The starting design is a 90-residue minibinder modelled against ThiS, a sulfur carrier protein from Buchnera aphidicola. Every structure here is a prediction, and each outcome comes from rating the modelled interface, with nothing measured.

Target sequence: MKITVNEKEQFIESSSSLLKLIKKFPIYSKNSAVSINNNIIPKETWEKHILKKGDKVIFFHIIAGG

Starting binder: SNYSKIDILFRADDNGRVKALYLRLDDKAYEISKKVIDFVPKNGDEDKSDLKFTFKGENYKITGDELREMLKKAGLDISPAELKEDLLNQ

Predicted complex (target, then binder):
Amino acid sequence: MKITVNEKEQFIESSSSLLKLIKKFPIYSKNSAVSINNNIIPKETWEKHILKKGDKVIFFHIIAGG
Amino acid sequence: SNYSKIDILFRADDNGRVKALYLRLDDKAYEISKKVIDFVPKNGDEDKSDLKFTFKGENYKITGDELREMLKKAGLDISPAELKEDLLNQ
């Protein structure tokens, strides 16, 4: 199935978890955040979150927090 | 503050070039318009620039020293001057 990651198309297996996807991008293993369709996905739910066709995934670096 | 969680976020490309600045407010991420992003040099030194922007009437600032430290911790290996070029001169 097709999704986008940081505005680039990616082809992944159907029913892939968000955690499985993140493990393919190791520079985001620390101090990172992830949004899907502009909604931040809490880190504790990444393993259970199943990606859907057409999901827009953005990996972020966290630079500062309040 | 009206928010429980506020973070300043960068989206980078595959080469580590920063392409966009975001503000996280609780569970939402908002892209910050490049029109309101400003890098203010300290004594003419671009590598010590403060990063400033506004969102919904609020002012946000990261000092040049904080920005350099946080970029290093994030593993981006770029200076504030390089960040300005990556983010604003695309």

The binder's first strand pairs with the target's C-terminal strand through backbone hydrogen bonds, from binder I8 to target I63 and A64 and from binder F10 to target H61. Binder L9, Y22 and A29 gather around target F60, while the binder's R24 and D27 meet target I40. Binder M70, A74 and L76 cover target I63 and H61. Each trial alters the binder and is compared with the reference, meaning the best design so far.

Trial 1, D27G, comes out behind in the prediction. This loop position keeps its backbone hydrogen bond to target I40, and binder I8 gains contact with target I63. The contacts don't explain the loss, though glycine may make the loop too flexible.

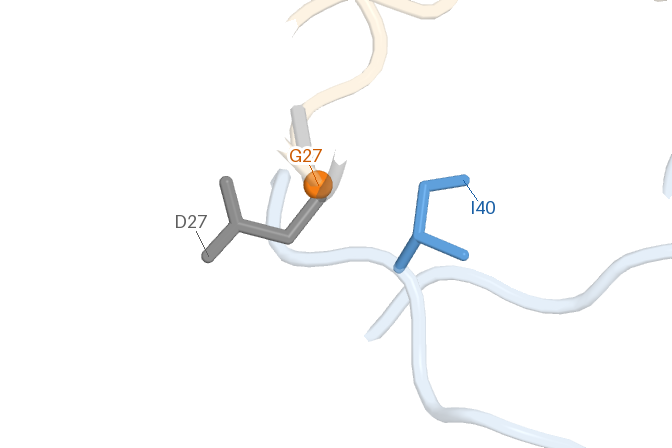
D27G beside target I40, with the old side chain gray, the new one orange and target residues blue. The close-ups each come from a single predicted structure, whose polar contacts are dashed; the discussion ignores those that don't recur across predictions.

In trial 2, D27M, predicted affinity decreases. Methionine preserves the backbone bond and adds contact with target I40 and P42. That extra hydrophobic surface apparently fails to make up for losing aspartate, a short polar residue often suited to turns.

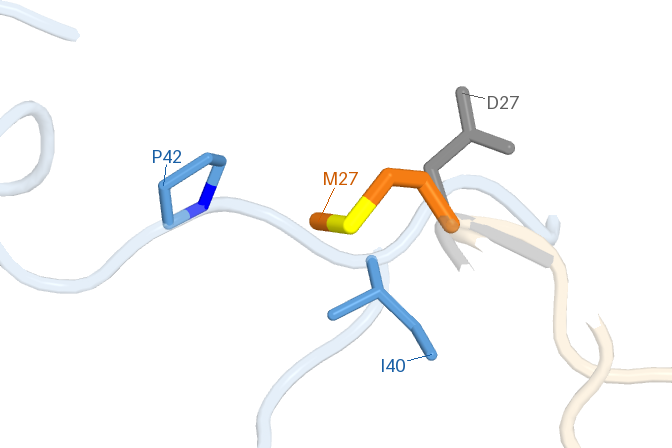
D27M with target I40 and P42.

Trial 3, I8V+A29I, is predicted to weaken binding greatly. In the reference, I8 pairs with the target strand and A29, on the binder's third strand, sits against target I40 and F60. The variant cannot be placed reliably on the target. Isoleucine may crowd the space alanine occupies, but the two substitutions can't be separated.

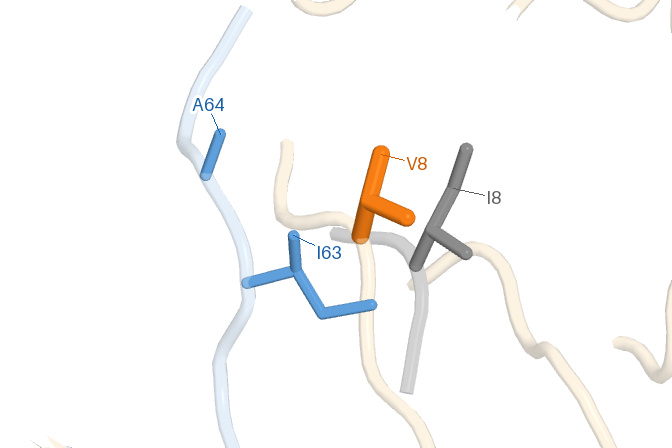
I8V with target I63 and A64.

Trial 4, L9A+A12G, comes out behind in the prediction. On the first strand, A9 still touches target F60 and I62, and G12 retains the backbone hydrogen bond to target N6. Binder I6 and D7 even gain hydrogen bonds to target G65. Alanine probably fills less space than leucine, and glycine may loosen the strand, so either could be responsible.

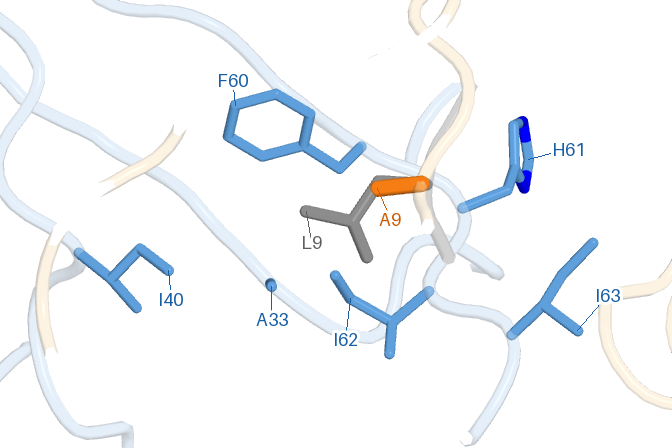
L9A among target A33, I40, F60, H61, I62 and I63.

With trial 5, Y22S+I62L, predicted affinity increases. On the second strand, serine maintains tyrosine's contact with target F60. Binder position 62, on the sixth strand, only grazes target I63 and A64 before and after. A smaller residue might ease crowding around F60, but the contacts give no clear cause and neither substitution is tested alone. Both enter the reference.

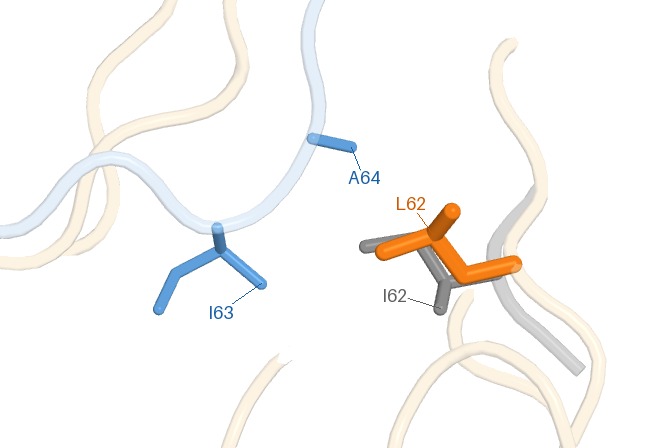
The binder's I62L with target I63 and A64.

Trial 6, L9I, falls far behind in the prediction. Leucine lies against target F60 and I62, whereas the isoleucine variant finds no dependable binding arrangement. The two residues are equally large and similarly hydrophobic, which suggests that shape matters here: isoleucine branches right next to the backbone.

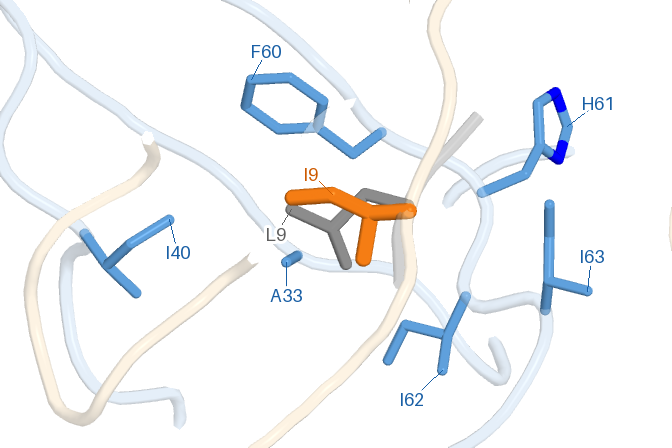
L9I among target A33, I40, F60, H61, I62 and I63.

Trial 7, I6M, leaves predicted affinity essentially unchanged. Either residue, at the start of the first strand, forms a backbone hydrogen bond with target G66, so the side chain seems to matter little. The reference keeps I6.

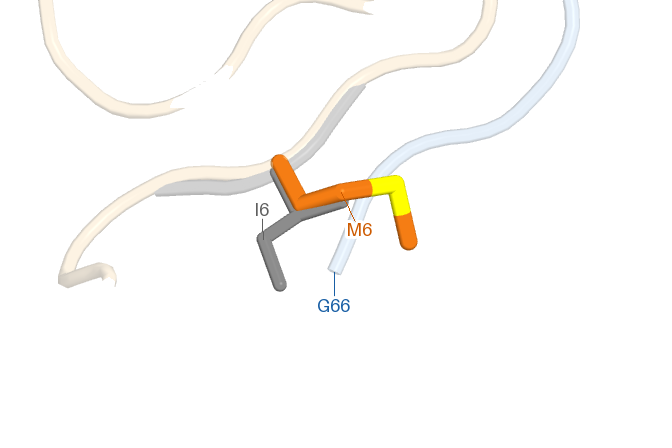
I6M beside target G66.

In trial 8, K5R+R24L, predicted affinity decreases sharply. Loop position 5 trades a marginal contact with target G66 for one with target I62, and L24 on the second strand still meets target I40. Elsewhere, binder S22 loses target F60, and binder A29 loses a backbone bond that the reference makes to target N38. This side of the interface appears to loosen, though neither substitution can be singled out.

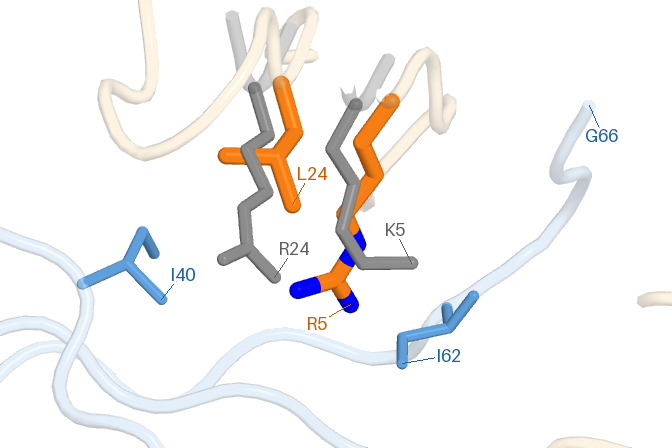
K5R+R24L with target I40, I62 and G66.

Trial 9, R11M, is predicted to strengthen binding. Arginine on the first strand touches target N6 and I58 and forms a salt bridge with target E7. Methionine gives up the salt bridge but stays in contact with those residues and also reaches target F60. A flexible nonpolar chain beside I58 and F60 is plausibly worth more than a charge pair that must compete with water. M11 joins the reference.

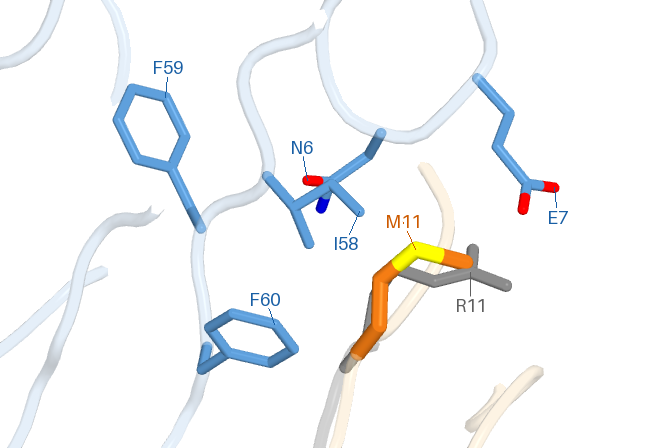
R11M with target N6, E7, I58, F59 and F60.

Trial 10, L9T, is predicted to weaken binding severely. The binder docks differently, with position 9 leaving target F60 and I62 for A64 and G65. Threonine is smaller and more polar than leucine and branches like isoleucine, so it probably fits the original hydrophobic site poorly.

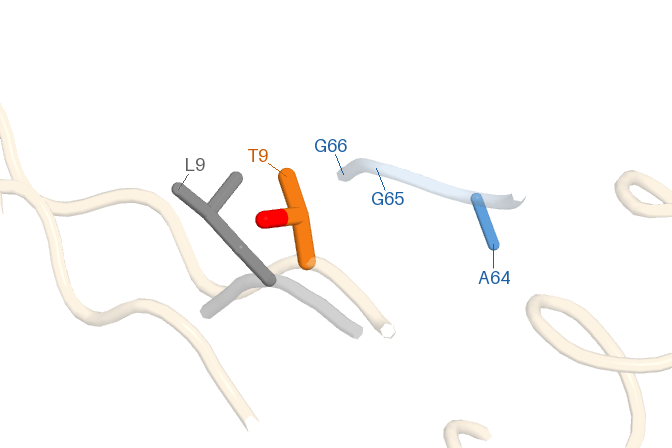
L9T with target A64, G65 and G66, with the old binder overlaid on the new pose.

Trial 11, K5M+D7L, comes out far behind in the prediction. Position 5 has no consistent target contact in either design. On the first strand, D7 rests against target I62, but L7 only skims target A64, G65 and G66, and binder A74 loses target H61. These shifts cast suspicion on D7L without isolating it.

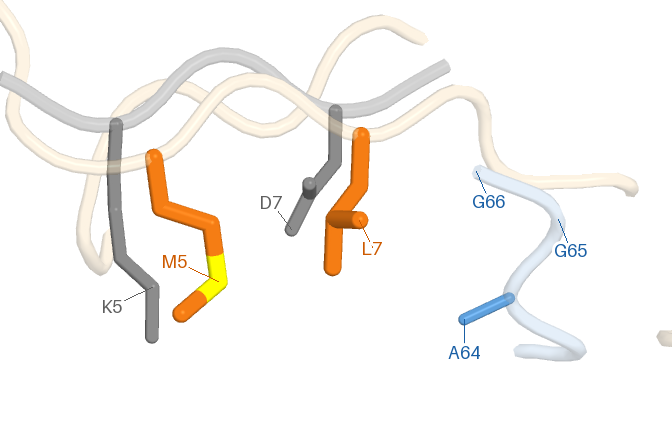
K5M+D7L with target A64, G65 and G66, with the old binder overlaid on the new pose.

With trial 12, R24K, predicted affinity decreases steeply. Lysine keeps the charge and the contact with target I40, yet the first strand shifts: binder D7 leaves target I62, and binder I8 loses its backbone bond and side-chain contact with target A64. New hydrogen bonds from binder D7 to target G65 and from binder A74 to target H61 don't compensate. Taken with trial 8, this suggests that arginine's length or broad tip helps seat the binder.

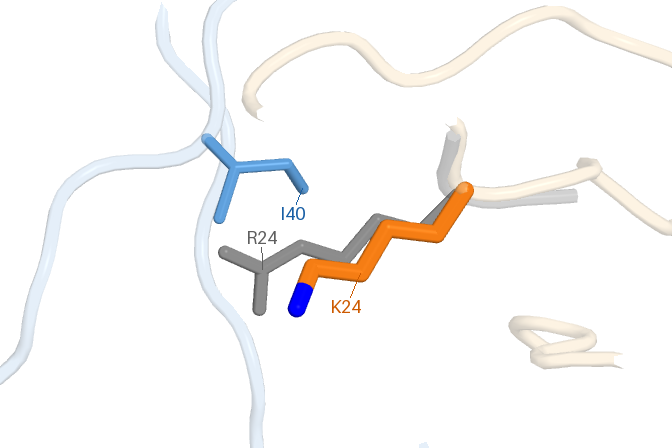
R24K beside target I40.

Trial 13, D27W+A29V, is predicted to weaken binding markedly. Tryptophan adds contact with target I40 and P42, as methionine did. Valine retains alanine's contacts with target N38, I40 and F60, but binder S22 loses F60. Crowding is a reasonable guess, and it could come from either enlarged side chain.

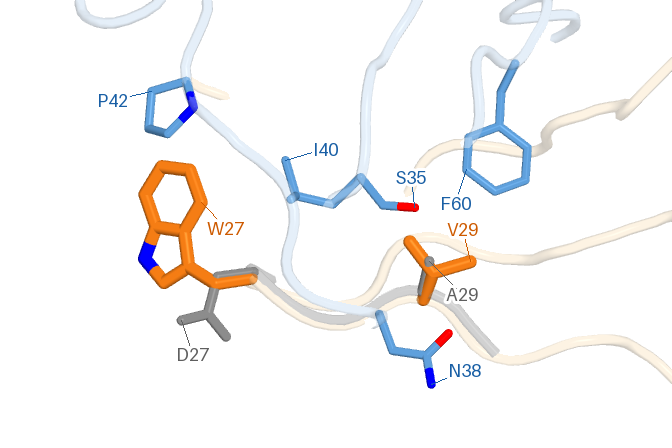
D27W+A29V with target S35, N38, I40, P42 and F60.

Trial 14, L9W, ends up far behind in the prediction. Leucine's fit against target F60 and I62 gives way to a complex that cannot be modelled with confidence. Tryptophan is probably too bulky for this site.

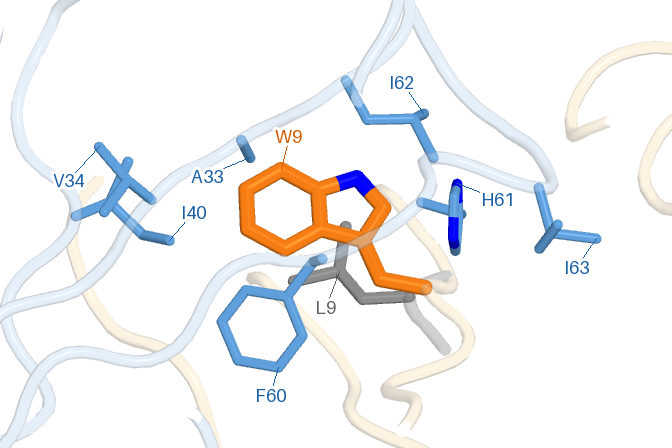
L9W overlaid on the earlier design's pose, with target A33, V34, I40, F60, H61, I62 and I63.

Trial 15, D27N, comes out about level in the prediction. The backbone bond to target I40 persists. Since asparagine resembles aspartate without the charge, and glycine and methionine both fare worse, a short polar side chain seems to be what this loop needs. D27 stays in the reference.

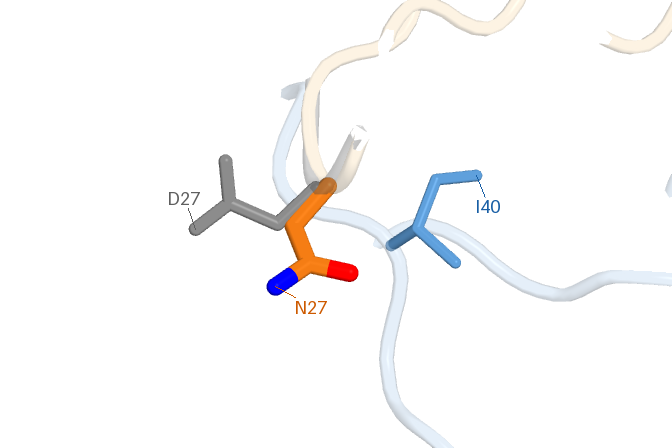
D27N beside target I40.

Trial 16, F10L, comes out ahead in the prediction. Leucine preserves the backbone bond to target H61 and the contact with target I63. Binder I8 now touches I63 too, and binder K73 gains a backbone hydrogen bond with target N31. The smaller side chain may let the first strand and the helix settle closer to the target. L10 is carried into the reference.

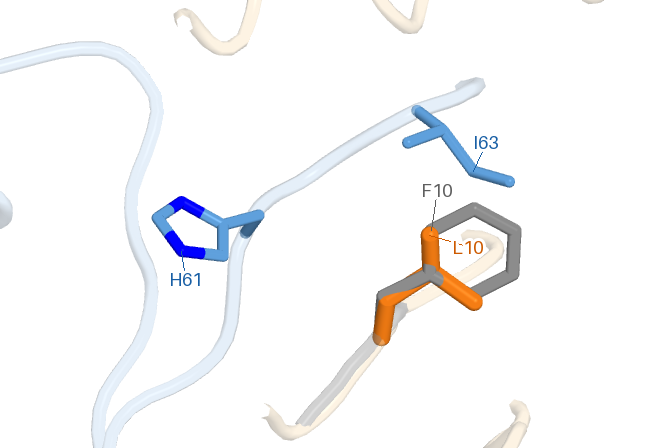
F10L with target H61 and I63.

In trial 17, L9Q, predicted affinity decreases greatly. The binder takes up another orientation, in which glutamine touches target I62 but no longer F60. Its polar amide is likely a poor match for the hydrophobic surface that leucine covers.

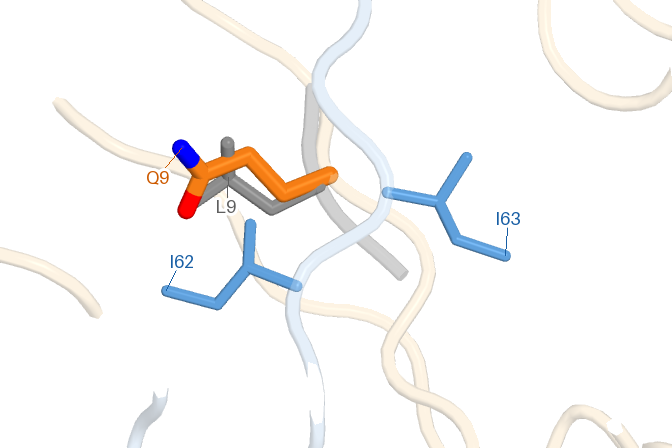
L9Q with target I62 and I63, with the old binder overlaid on the new pose.

The best design overall is the one from trial 16, carrying F10L+R11M+Y22S+I62L. It comes out far ahead of the start in the prediction, and its interface is modelled with confidence.

Final binder: SNYSKIDILLMADDNGRVKALSLRLDDKAYEISKKVIDFVPKNGDEDKSDLKFTFKGENYKLTGDELREMLKKAGLDISPAELKEDLLNQ

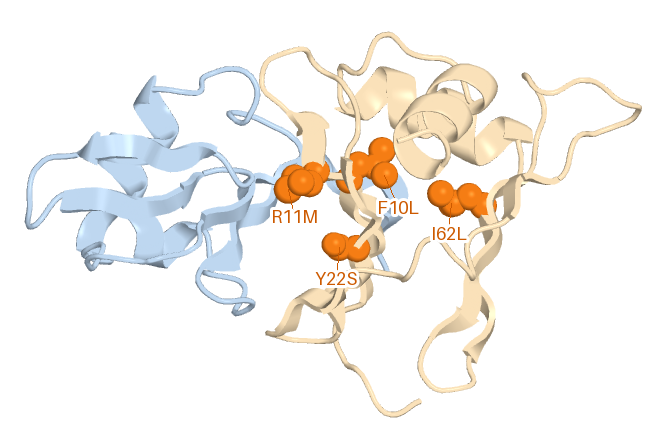
The whole final complex, with the target pale blue, the binder pale orange and the side chains that differ from the start as orange spheres.

For this target, the predictions favor a binder strand that pairs with the backbone of target H61 through G66 and presents well-fitted aliphatic side chains. Leucine at binder position 9, against target F60 and I62, appears the most exacting requirement. Beside it, leucine does better than phenylalanine at position 10, facing target I63, and methionine does better than arginine at position 11, facing target I58 and F60. Around target I40, the predictions favor arginine at binder position 24 and aspartate or asparagine at 27. Binder S22 and L62 are supported only as a pair, and D7, I8, A12 and A29 are sensible to keep, although they were changed only in combinations.

The predictions argue against polar, bulky or beta-branched residues at binder position 9, lysine at 24, and glycine or large hydrophobic residues at 27. Added contacts alone are a poor guide, since several variants gain them and still lose predicted affinity.